# Reading an antibody interface on the chaperone modulator CbpM

The starting design is an antibody Fv that sits on CbpM, a chaperone modulator from Gammaproteobacteria, mainly through its heavy chain. CDR-H3 lies along a target loop and reaches onto a neighboring helix, with CDR-H1 alongside. All structures here are computed, and each effect comes from a prediction model's interface score rather than from measurement.

Target sequence: MANPNLEQLSGLLLDHAQTLSLAELCRCCAIPAEQVLIMVEQGIIEPQETRITTSRWVFASPQILRLKAAMRLQHDLGINIAGAALALDLLDEVKQLRQQLKAYQRRLDTIEAHE

Starting Fv: VH: QVQLQESGPGLVKPSETLSLTCTVSGGSVSDVAYYWGWIRQPPGKGLEWIGSIDYSGSTKYNPSLKSRVTISVDTSKNQFSLKMNSMTAADTAVYYCARIDVYATRRGRIRYHFVFEYWGQGTLVTVSS VL: QSALTQPPSVSGAPGQRVAISCTGSSANIGAGNVVHWYQQLPRTAPKLLIYGNSYRASGVPDRFSGSQSGTSASLVITGLQPEDEADYFCQSNDDFLRAGVFGTGTKVTVL

Computed backbone of the complex, before any changes:
């Protein structure tokens, strides 16, 4: 079941390229601040500056998108936060490898076009 | 700017229950970023943390006081409260409420620490027969 | 209940430097927990002065500085002013109690 606040958060990020505070993130995602703190501990998301009071934390668009992905993994697969963290690390690696493959393919296409 | 004000009786008889209320203005007890705490200071002595509550009603208490302390929050009045049972002369102190922020450190692992950011003026509670 | 140990008093003449120590244990400062400092002017509530060992709260002059090493922390006031006469308390978290702990307090007297 999709979380309506995740859909609203996605729209906000795409339309405005905003940062969100801890309070705004909790409100938009309908999650407790404790859960956001746990996700920061697990390395799922990271504020722009960590070594300040958490009331001053802001999260940029990439981090907010990762929060959305972590929540979807937990909801859709029924896995815990640690499982979502592992899954996101693996998905990052897959994304990196796919980007490398696309770069190599473009390079090959350029070589073939000059031949 | 947030302001906090304690209210309640200044005199409590031994064995009775202390009941204090902290009224918050310029901010909200519903703010998820903060905890709301009670601290006391016996005359001429140091500060002792009593406990805290967050927006959801989740509490933490000083283990030495936990058996007789209850902290609650009333979001409709923008207030939080302290009840302390079985008062004795040793509980005579100035009682402060405070807004608590959380400071994060990263030394391998992330650790979270209370910072008592804004304090009320304090209210003296005397326990006397 | 544990408390952080501070000297009961320190004094200095205007313009001079005073330092206040805050000594803890392996359960608090020695565990790597940061130290915060509060100023309590006569007959007033405490006010946050330094947080996270060394960061000044808003409006706090540069003459106030903090540091931490091992199981101890220090607050230094340079260029001592008459208005700095107050009680100063350190505070950290205690891993065993999972709670905030305050220091015993230091009265700063300006001569």
């Amino acid at each position: 079941m999709a979380n309506p606040n995740l859909e609203q958060l996605s729209g906000l990020l795409l339309d405005h390229a905003q940062t969100l505070s801890l309070a705004e993130l909790c409100r938009c995602c309908a999650i407790p601040a404790e859960q956001v703190l746990i996700m920061v501990e697990q390395g799922i998301i990271e504020p722009q500056e960590t070594r300040i009071t958490t009331s001053r934390w802001v999260f940029a668009s990439p981090q907010i998108l990762r929060l959305k992905a972590a929540m979807r993994l937990q909801h859709d697969l029924g896995i815990n936060i640690a499982g979502a963290a592992l899954a996101l690390d693996l998905l990052d690696e897959v994304k990196q490898l796919r980007q490398q493959l696309k770069a190599y393919q473009r390079r090959l296409d350029t070589i073939e076009a000059h031949e | 700017q947030v302001q906090l004000q304690e209210s309640g009786p200044g005199l409590v008889k031994p064995s009775e229950t202390l009941s204090l209320t902290c009224t918050v203005s310029g901010g909200s007890v519903s703010d998820v970023a903060y905890y709301w705490g009670w601290i006391r200071q016996p005359p001429g002595k140091g500060l002792e943390w009593i406990g805290s509550i967050d927006y959801s009603g989740s509490t933490k208490y000083n283990p030495s006081l936990k058996s007789r302390v209850t902290i609650s929050v009333d979001t409709s009045k923008n207030q939080f409260s302290l009840k302390m049972n079985s008062m004795t002369a040793a509980d005579t102190a100035v009682y402060y409420c405070a807004r608590i922020d959380v400071y994060a450190t990263r030394r391998g692992r992330i650790r979270y620490h209370f910072v008592f950011e804004y304090w009320g003026q304090g209210t003296l509670v005397t326990v006397s027969s | 209940q544990s408390a952080l140990t501070q000297p009961p008093s320190v004094s200095g003449a205007p313009g001079q430097r005073v330092a206040i120590s805050c000594t803890g244990s392996s359960a608090n400062i020695g565990a790597g927990n940061v130290v915060h400092w509060y100023q309590q002017l006569p007959r007033t509530a405490p006010k946050l002065l330094i947080y996270g060992n060394s960061y000044r709260a808003s409006g706090v002059p540069d003459r106030f500085s903090g540091s931490q090493s091992g199981t101890s922390a220090s607050l230094v006031i340079t260029g001592l002013q008459p208005e700095d006469e107050a009680d100063y308390f350190c505070q950290s978290n205690d891993d065993f109690l999972r709670a905030g702990v305050f220091g015993t307090g230091t009265k700063v007297t300006v001569l």

Antibody residues are marked HC (heavy chain) or LC (light chain) and numbered sequentially along each chain; unmarked residues belong to the target. Each mutant is built on, and compared with, the best design so far.

## CDR-H3 and the Leu37 helix

The first mutant combines HC Tyr55 to Val with HC Tyr112 to His. HC Tyr55 only grazes Pro32 and Ala33, while HC Tyr112 rests against Leu37, Thr54 and Trp57 and hydrogen-bonds to the Leu37 backbone. The pair is inferior by the score. The model cannot place it reliably; histidine may be too short for the tyrosine's job, though either mutation could be responsible.

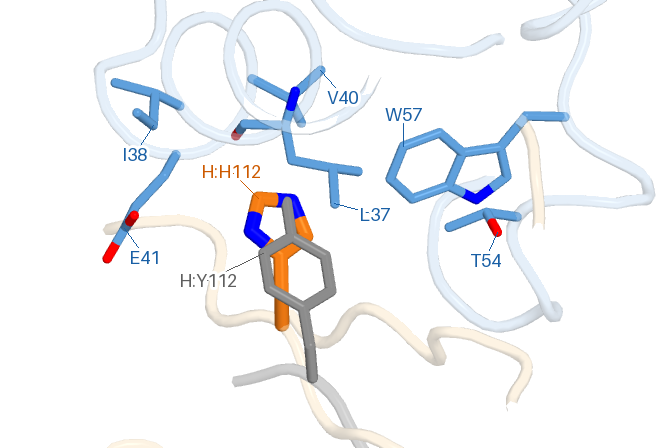
HC Tyr112 to His near Leu37, Thr54 and Trp57, with the old side chain gray, the new one orange and target residues blue. Throughout, dashed lines are the polar contacts of just the one model drawn; the discussion ignores those that don't recur across predictions.

Next, HC Tyr112 to Asn comes with HC Ile110 to Pro, replacing an isoleucine that covers Val40 and Glu41. This is expected to reduce affinity, and again the binding mode is uncertain. Asparagine offers little nonpolar surface, and proline could distort the loop.

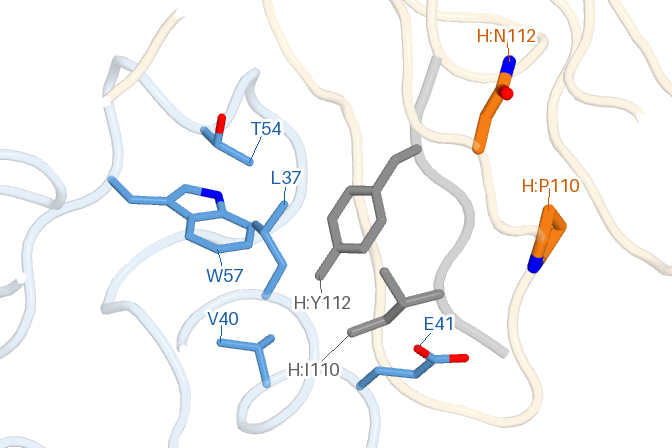
HC Tyr112 to Asn and HC Ile110 to Pro near Leu37, Val40, Glu41 and Trp57.

## The rim: CDR-H1, CDR-H2 and CDR-L2

HC Asp31 to Ser alters a CDR-H1 residue that just brushes Ala23. The score is essentially unchanged, so the aspartate stays. Serine makes no lasting contact, and although HC Ala104 gains a backbone hydrogen bond with Ile52, this rim position seems to matter little.

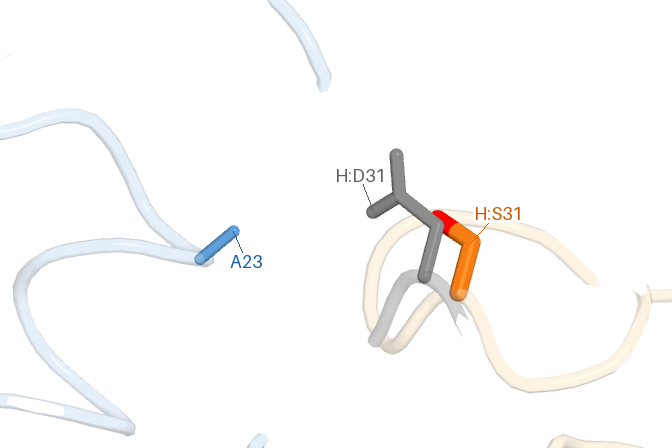
HC Asp31 to Ser beside Ala23.

HC Tyr55 to Lys and LC Tyr55 to Leu replace two peripheral tyrosines, the first near Pro32 and Ala33, the second skimming Arg51. By the model, this mutant is more likely to bind, and both mutations carry forward. Neither new side chain holds a steady contact, so the contacts do not explain the gain.

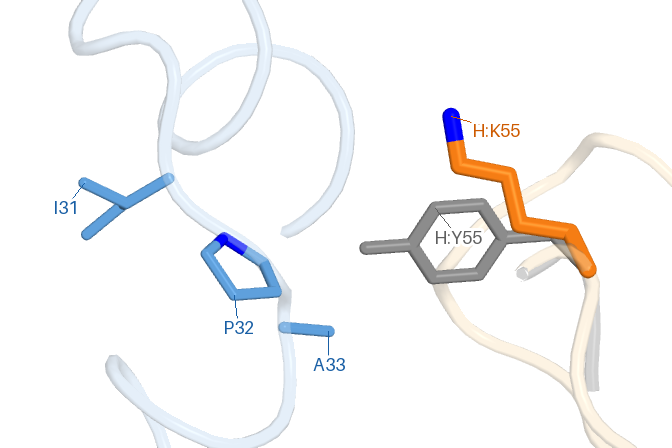
HC Tyr55 to Lys near Ile31, Pro32 and Ala33.

## CDR-H3 around Thr53 and Trp57

HC Ala104 touches Trp57 and pairs its backbone with Ile52. Mutating HC Ala104 to Gly, along with HC Tyr112 to Arg at the Leu37 patch, is expected to reduce affinity sharply. No dependable pose emerges. Glycine may loosen the loop, and arginine brings a charge to a largely nonpolar spot.

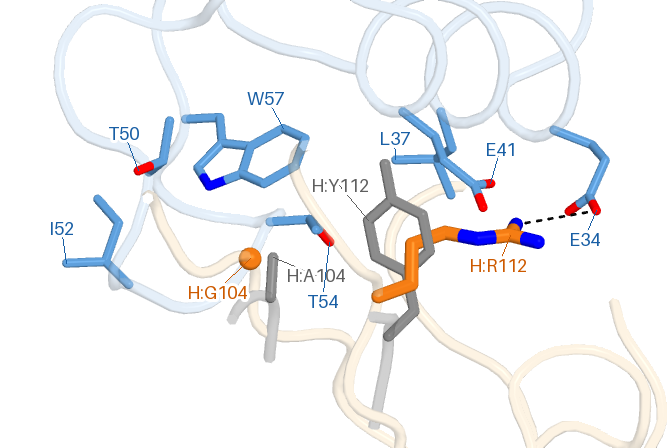
HC Tyr112 to Arg and HC Ala104 to Gly near Leu37, Ile52 and Trp57.

HC Asp101 to Glu lengthens a side chain that hydrogen-bonds to Thr53 and to both the side chain and backbone of Ser55. The mutant is superior by the score and becomes the best design so far. Glutamate keeps the Thr53 packing and a Ser55 hydrogen bond but drops the other bonds. Extra reach may allow a more comfortable fit, though the contacts alone do not show why.

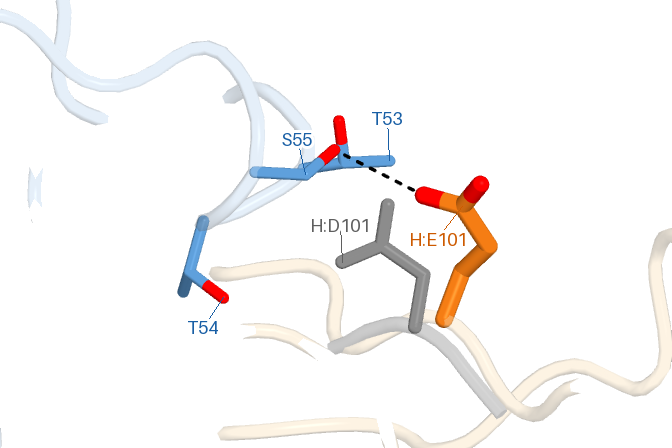
HC Asp101 to Glu beside Thr53, Thr54 and Ser55.

HC Tyr103 lies against Ile52 and Thr53, and HC Tyr112 against Leu37 and Trp57. With HC Tyr103 to Leu and HC Tyr112 to Trp together, the model finds binding far less likely and settles on no clear arrangement. Tryptophan is bulkier and lacks tyrosine's hydroxyl, but this pair alone cannot assign the blame.

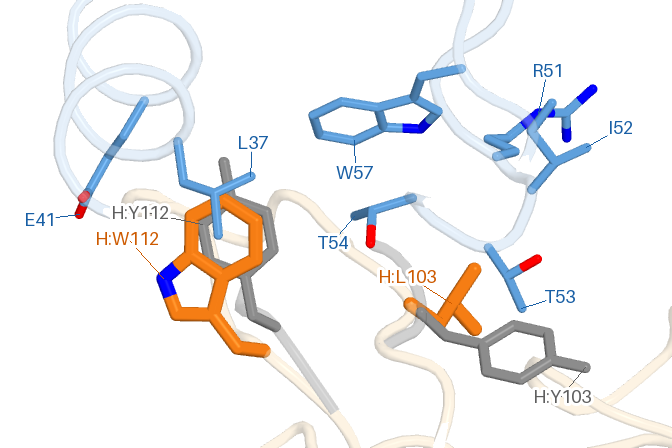
HC Tyr112 to Trp and HC Tyr103 to Leu near Leu37, Ile52, Thr53 and Trp57.

HC Ala104 to Gly returns, now with HC Ile110 to Tyr. The alanine meets Thr50 and the Ile52 backbone, and the isoleucine meets Val40 and Glu41. The result is far inferior by the score, without a trustworthy pose. Added flexibility, added bulk or both could unseat CDR-H3.

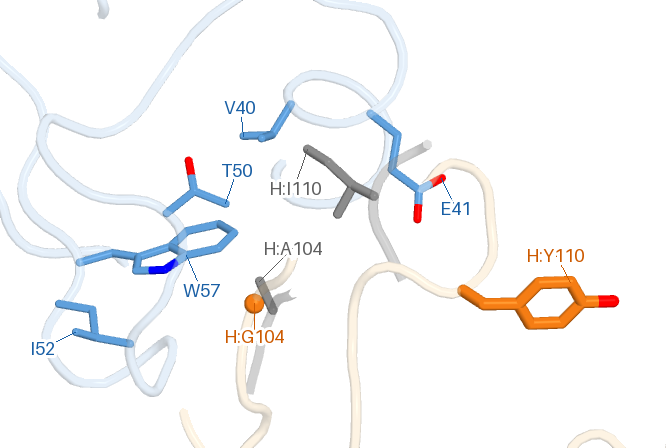
HC Ala104 to Gly and HC Ile110 to Tyr near Val40, Glu41, Thr50 and Ile52.

HC Tyr34 to Ser removes a CDR-H1 ring from Ser55, while HC Tyr112 to Leu replaces the ring on Leu37 and Trp57. Affinity is expected to fall. Leucine still touches both residues, plus Glu41, but cannot hydrogen-bond to the Leu37 backbone. The new serine has no stable contact, and HC Ala33 and HC Glu101 also lose Ser55, suggesting that this side of the interface loosens.

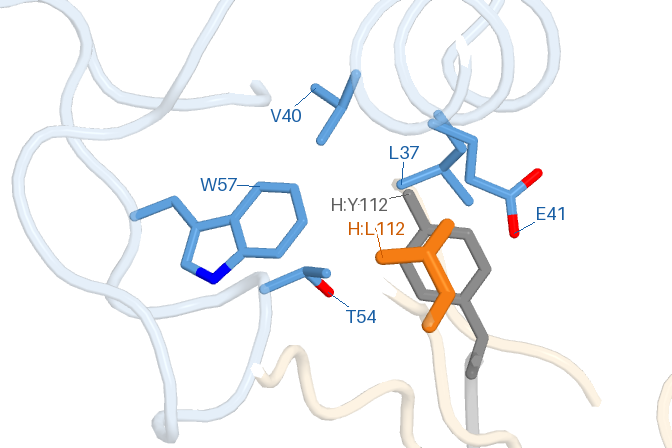
HC Tyr112 to Leu near Leu37, Glu41 and Trp57.

## CDR-H2 and Glu34

HC Asp54 sits close to the like-charged Glu34, and HC Lys55 has no regular partner. HC Asp54 to Asn plus HC Lys55 to Tyr is expected to enhance affinity, and both are kept. Asparagine hydrogen-bonds to Glu34, and the restored tyrosine to the Ala33 backbone. Turning repulsion into a hydrogen bond is a plausible reason, although neither mutation is tested alone.

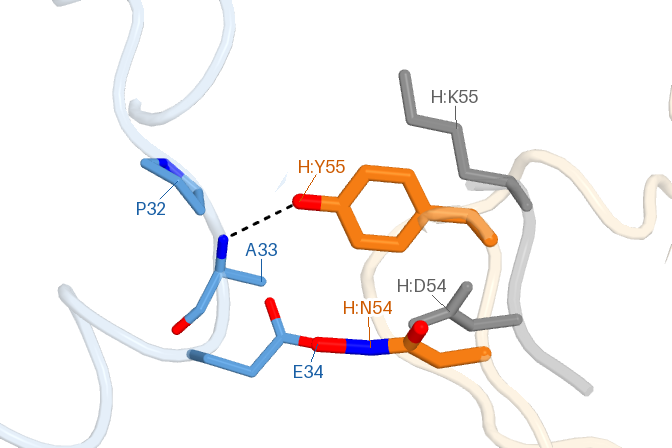
HC Lys55 to Tyr and HC Asp54 to Asn near Pro32, Ala33 and Glu34.

## The stretch from Ile52 to Ser55

HC Tyr34 to Trp enlarges the ring on Ser55, and HC Tyr103 to Val shrinks the residue on Ile52 and Thr53. This mutant is less likely to bind, by the model. Tryptophan keeps its contact, but valine hardly reaches its partners, HC Ala104 loses its backbone bond to Ile52, and HC Val32 leaves Leu22 and Ala33. Valine may be too short, or tryptophan may displace CDR-H1.

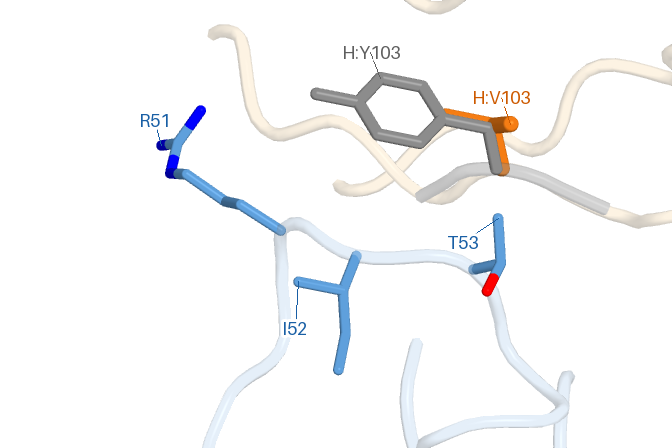
HC Tyr103 to Val near Arg51, Ile52 and Thr53.

HC Glu101 to Arg reverses the charge of the residue touching Thr53 and hydrogen-bonding to Ser55. Little change in affinity is expected, and glutamate remains. Arginine packs against Thr53 and hydrogen-bonds to it instead. These neutral hydroxyls can donate or accept, which probably explains why either charge serves.

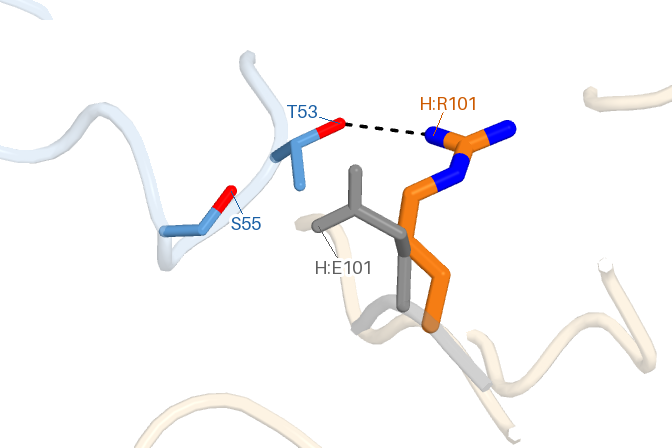
HC Glu101 to Arg beside Thr53 and Ser55.

HC Tyr103 to Leu is now made alone, at the contact with Ile52 and Thr53. It proves superior by the score and joins the best design so far. Leucine keeps both contacts, so it apparently has enough reach without the ring's bulk. This also points to HC Trp112 as the likelier problem in the earlier pairing, though the background has changed since.

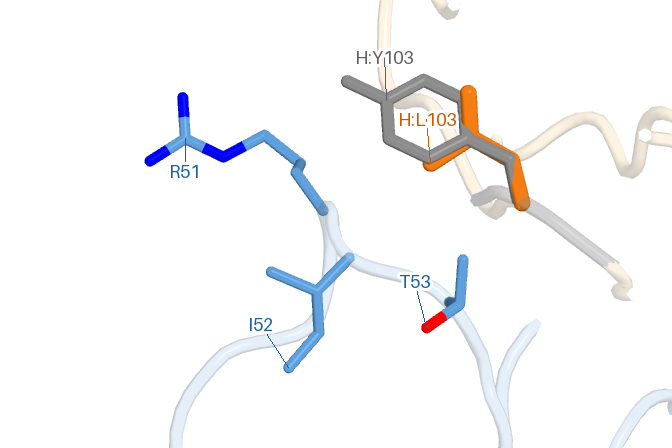
HC Tyr103 to Leu near Arg51, Ile52 and Thr53.

## Contacts along the Ala33 to Glu41 helix

HC Tyr34 to Asn and HC Tyr55 to Trp replace the ring on Ser55 and a tyrosine that now hydrogen-bonds to both Glu34 and the Ala33 backbone. A large drop in affinity is expected. Neither replacement keeps a steady hold, and HC Val32 slips off Leu22 and Ala33. As with serine, a small polar residue at HC position 34 may leave CDR-H1 poorly supported.

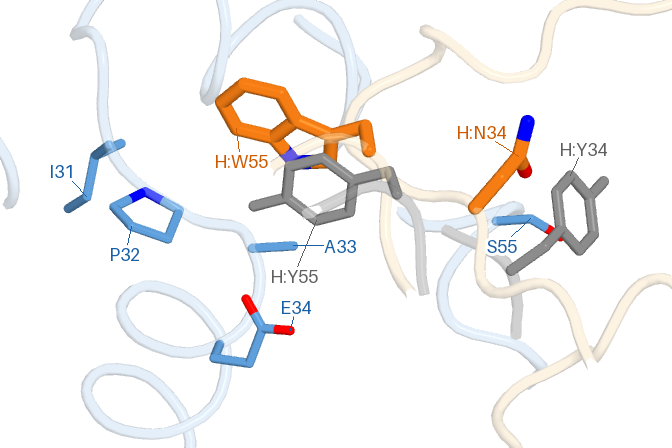
HC Tyr55 to Trp and HC Tyr34 to Asn near Ala33, Glu34 and Ser55.

HC Leu103 to Gln changes the contact with Ile52 and Thr53, and HC Ile110 to Tyr the one with Val40, Glu41 and Thr50. The model rates binding much less likely. Tyrosine retains those three partners and adds a hydrogen bond to Glu46, while glutamine shifts to Arg51 and bonds to its backbone. HC Ala104 loses Thr50 and its Ile52 backbone bond, so the new bonds may come at the cost of the loop's seating.

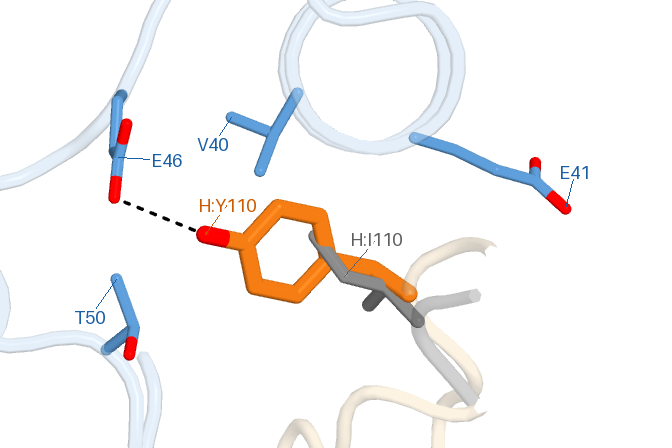
HC Ile110 to Tyr near Val40, Glu41, Glu46 and Thr50.

HC Tyr55 to Glu, on its own, swaps out the tyrosine bonded to Ala33 and Glu34. The score comes out about level, and tyrosine stays. Glutamate only skims Pro32 and Ala33, while HC Tyr35 gains contact with Glu34 and HC Arg109 forms a salt bridge with Glu41. Either these compensate or the tyrosine's bonds contribute little.

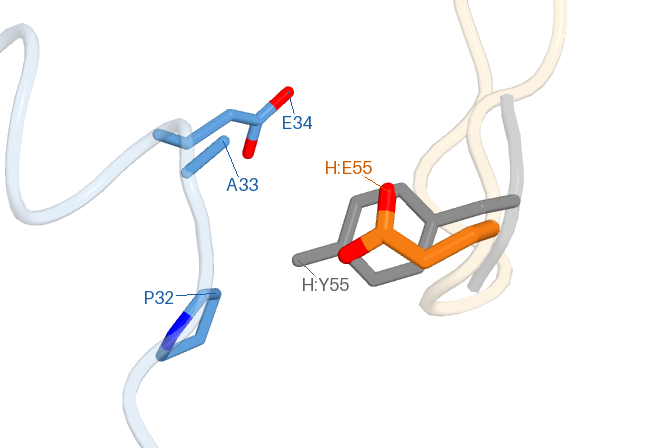
HC Tyr55 to Glu near Pro32, Ala33 and Glu34.

HC Tyr112 to Asp replaces the ring that lies on Leu37 and Trp57 and bonds to the Leu37 backbone. By the score it is far inferior, and the predicted pose becomes unreliable. This single mutation isolates the position: a short acid probably cannot cover the nonpolar patch, and nearby Glu41 may repel it.

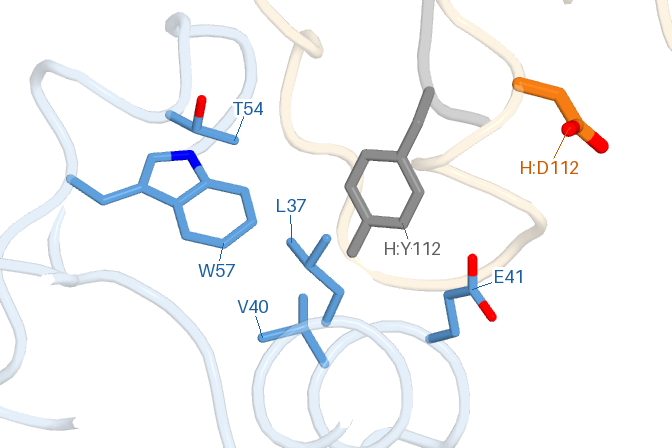
HC Tyr112 to Asp near Leu37, Glu41 and Trp57.

## What CbpM wants from a binder

The best design overall carries HC Asp54 to Asn, HC Asp101 to Glu, HC Tyr103 to Leu and LC Tyr55 to Leu. It is far superior to the start by the score, and its interface is predicted with confidence.

Final Fv: VH: QVQLQESGPGLVKPSETLSLTCTVSGGSVSDVAYYWGWIRQPPGKGLEWIGSINYSGSTKYNPSLKSRVTISVDTSKNQFSLKMNSMTAADTAVYYCARIEVLATRRGRIRYHFVFEYWGQGTLVTVSS VL: QSALTQPPSVSGAPGQRVAISCTGSSANIGAGNVVHWYQQLPRTAPKLLIYGNSLRASGVPDRFSGSQSGTSASLVITGLQPEDEADYFCQSNDDFLRAGVFGTGTKVTVL

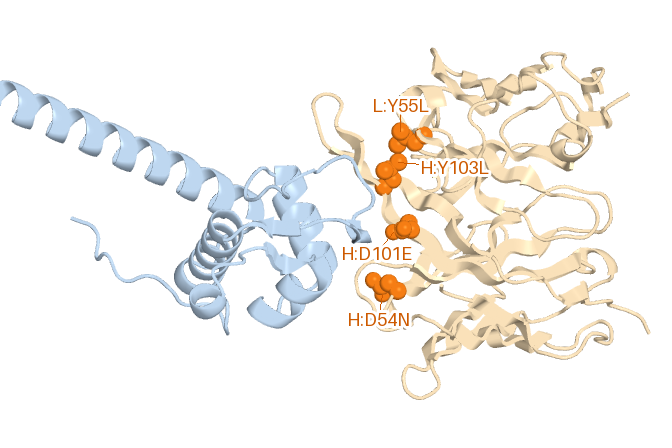
The final complex, with the target pale blue, the binder pale orange and side chains that differ from the start as orange spheres.

The predictions favor tyrosine at HC 112, covering Leu37 and Trp57 while bonding to the Leu37 backbone; every mutant replacing it fares worse, although only aspartate is tried alone. Along Ile52 to Ser55, they favor leucine at HC 103 and a long polar side chain of either charge at HC 101, with HC Val102 and HC Ala104 pairing backbone to backbone with the target. HC Arg106 retains its salt bridge to Glu46 but is never varied.

On evidence from paired mutations, the predictions also favor a neutral hydrogen-bonding residue at HC 54 facing Glu34, and keeping HC Tyr34, HC Ala104 and HC Ile110. HC 31 and HC 55 look more tolerant. The things to avoid are an acid at HC 112 or 54, small polar residues at HC 34, and mutations that add hydrogen bonds while pulling CDR-H3 away from Ile52.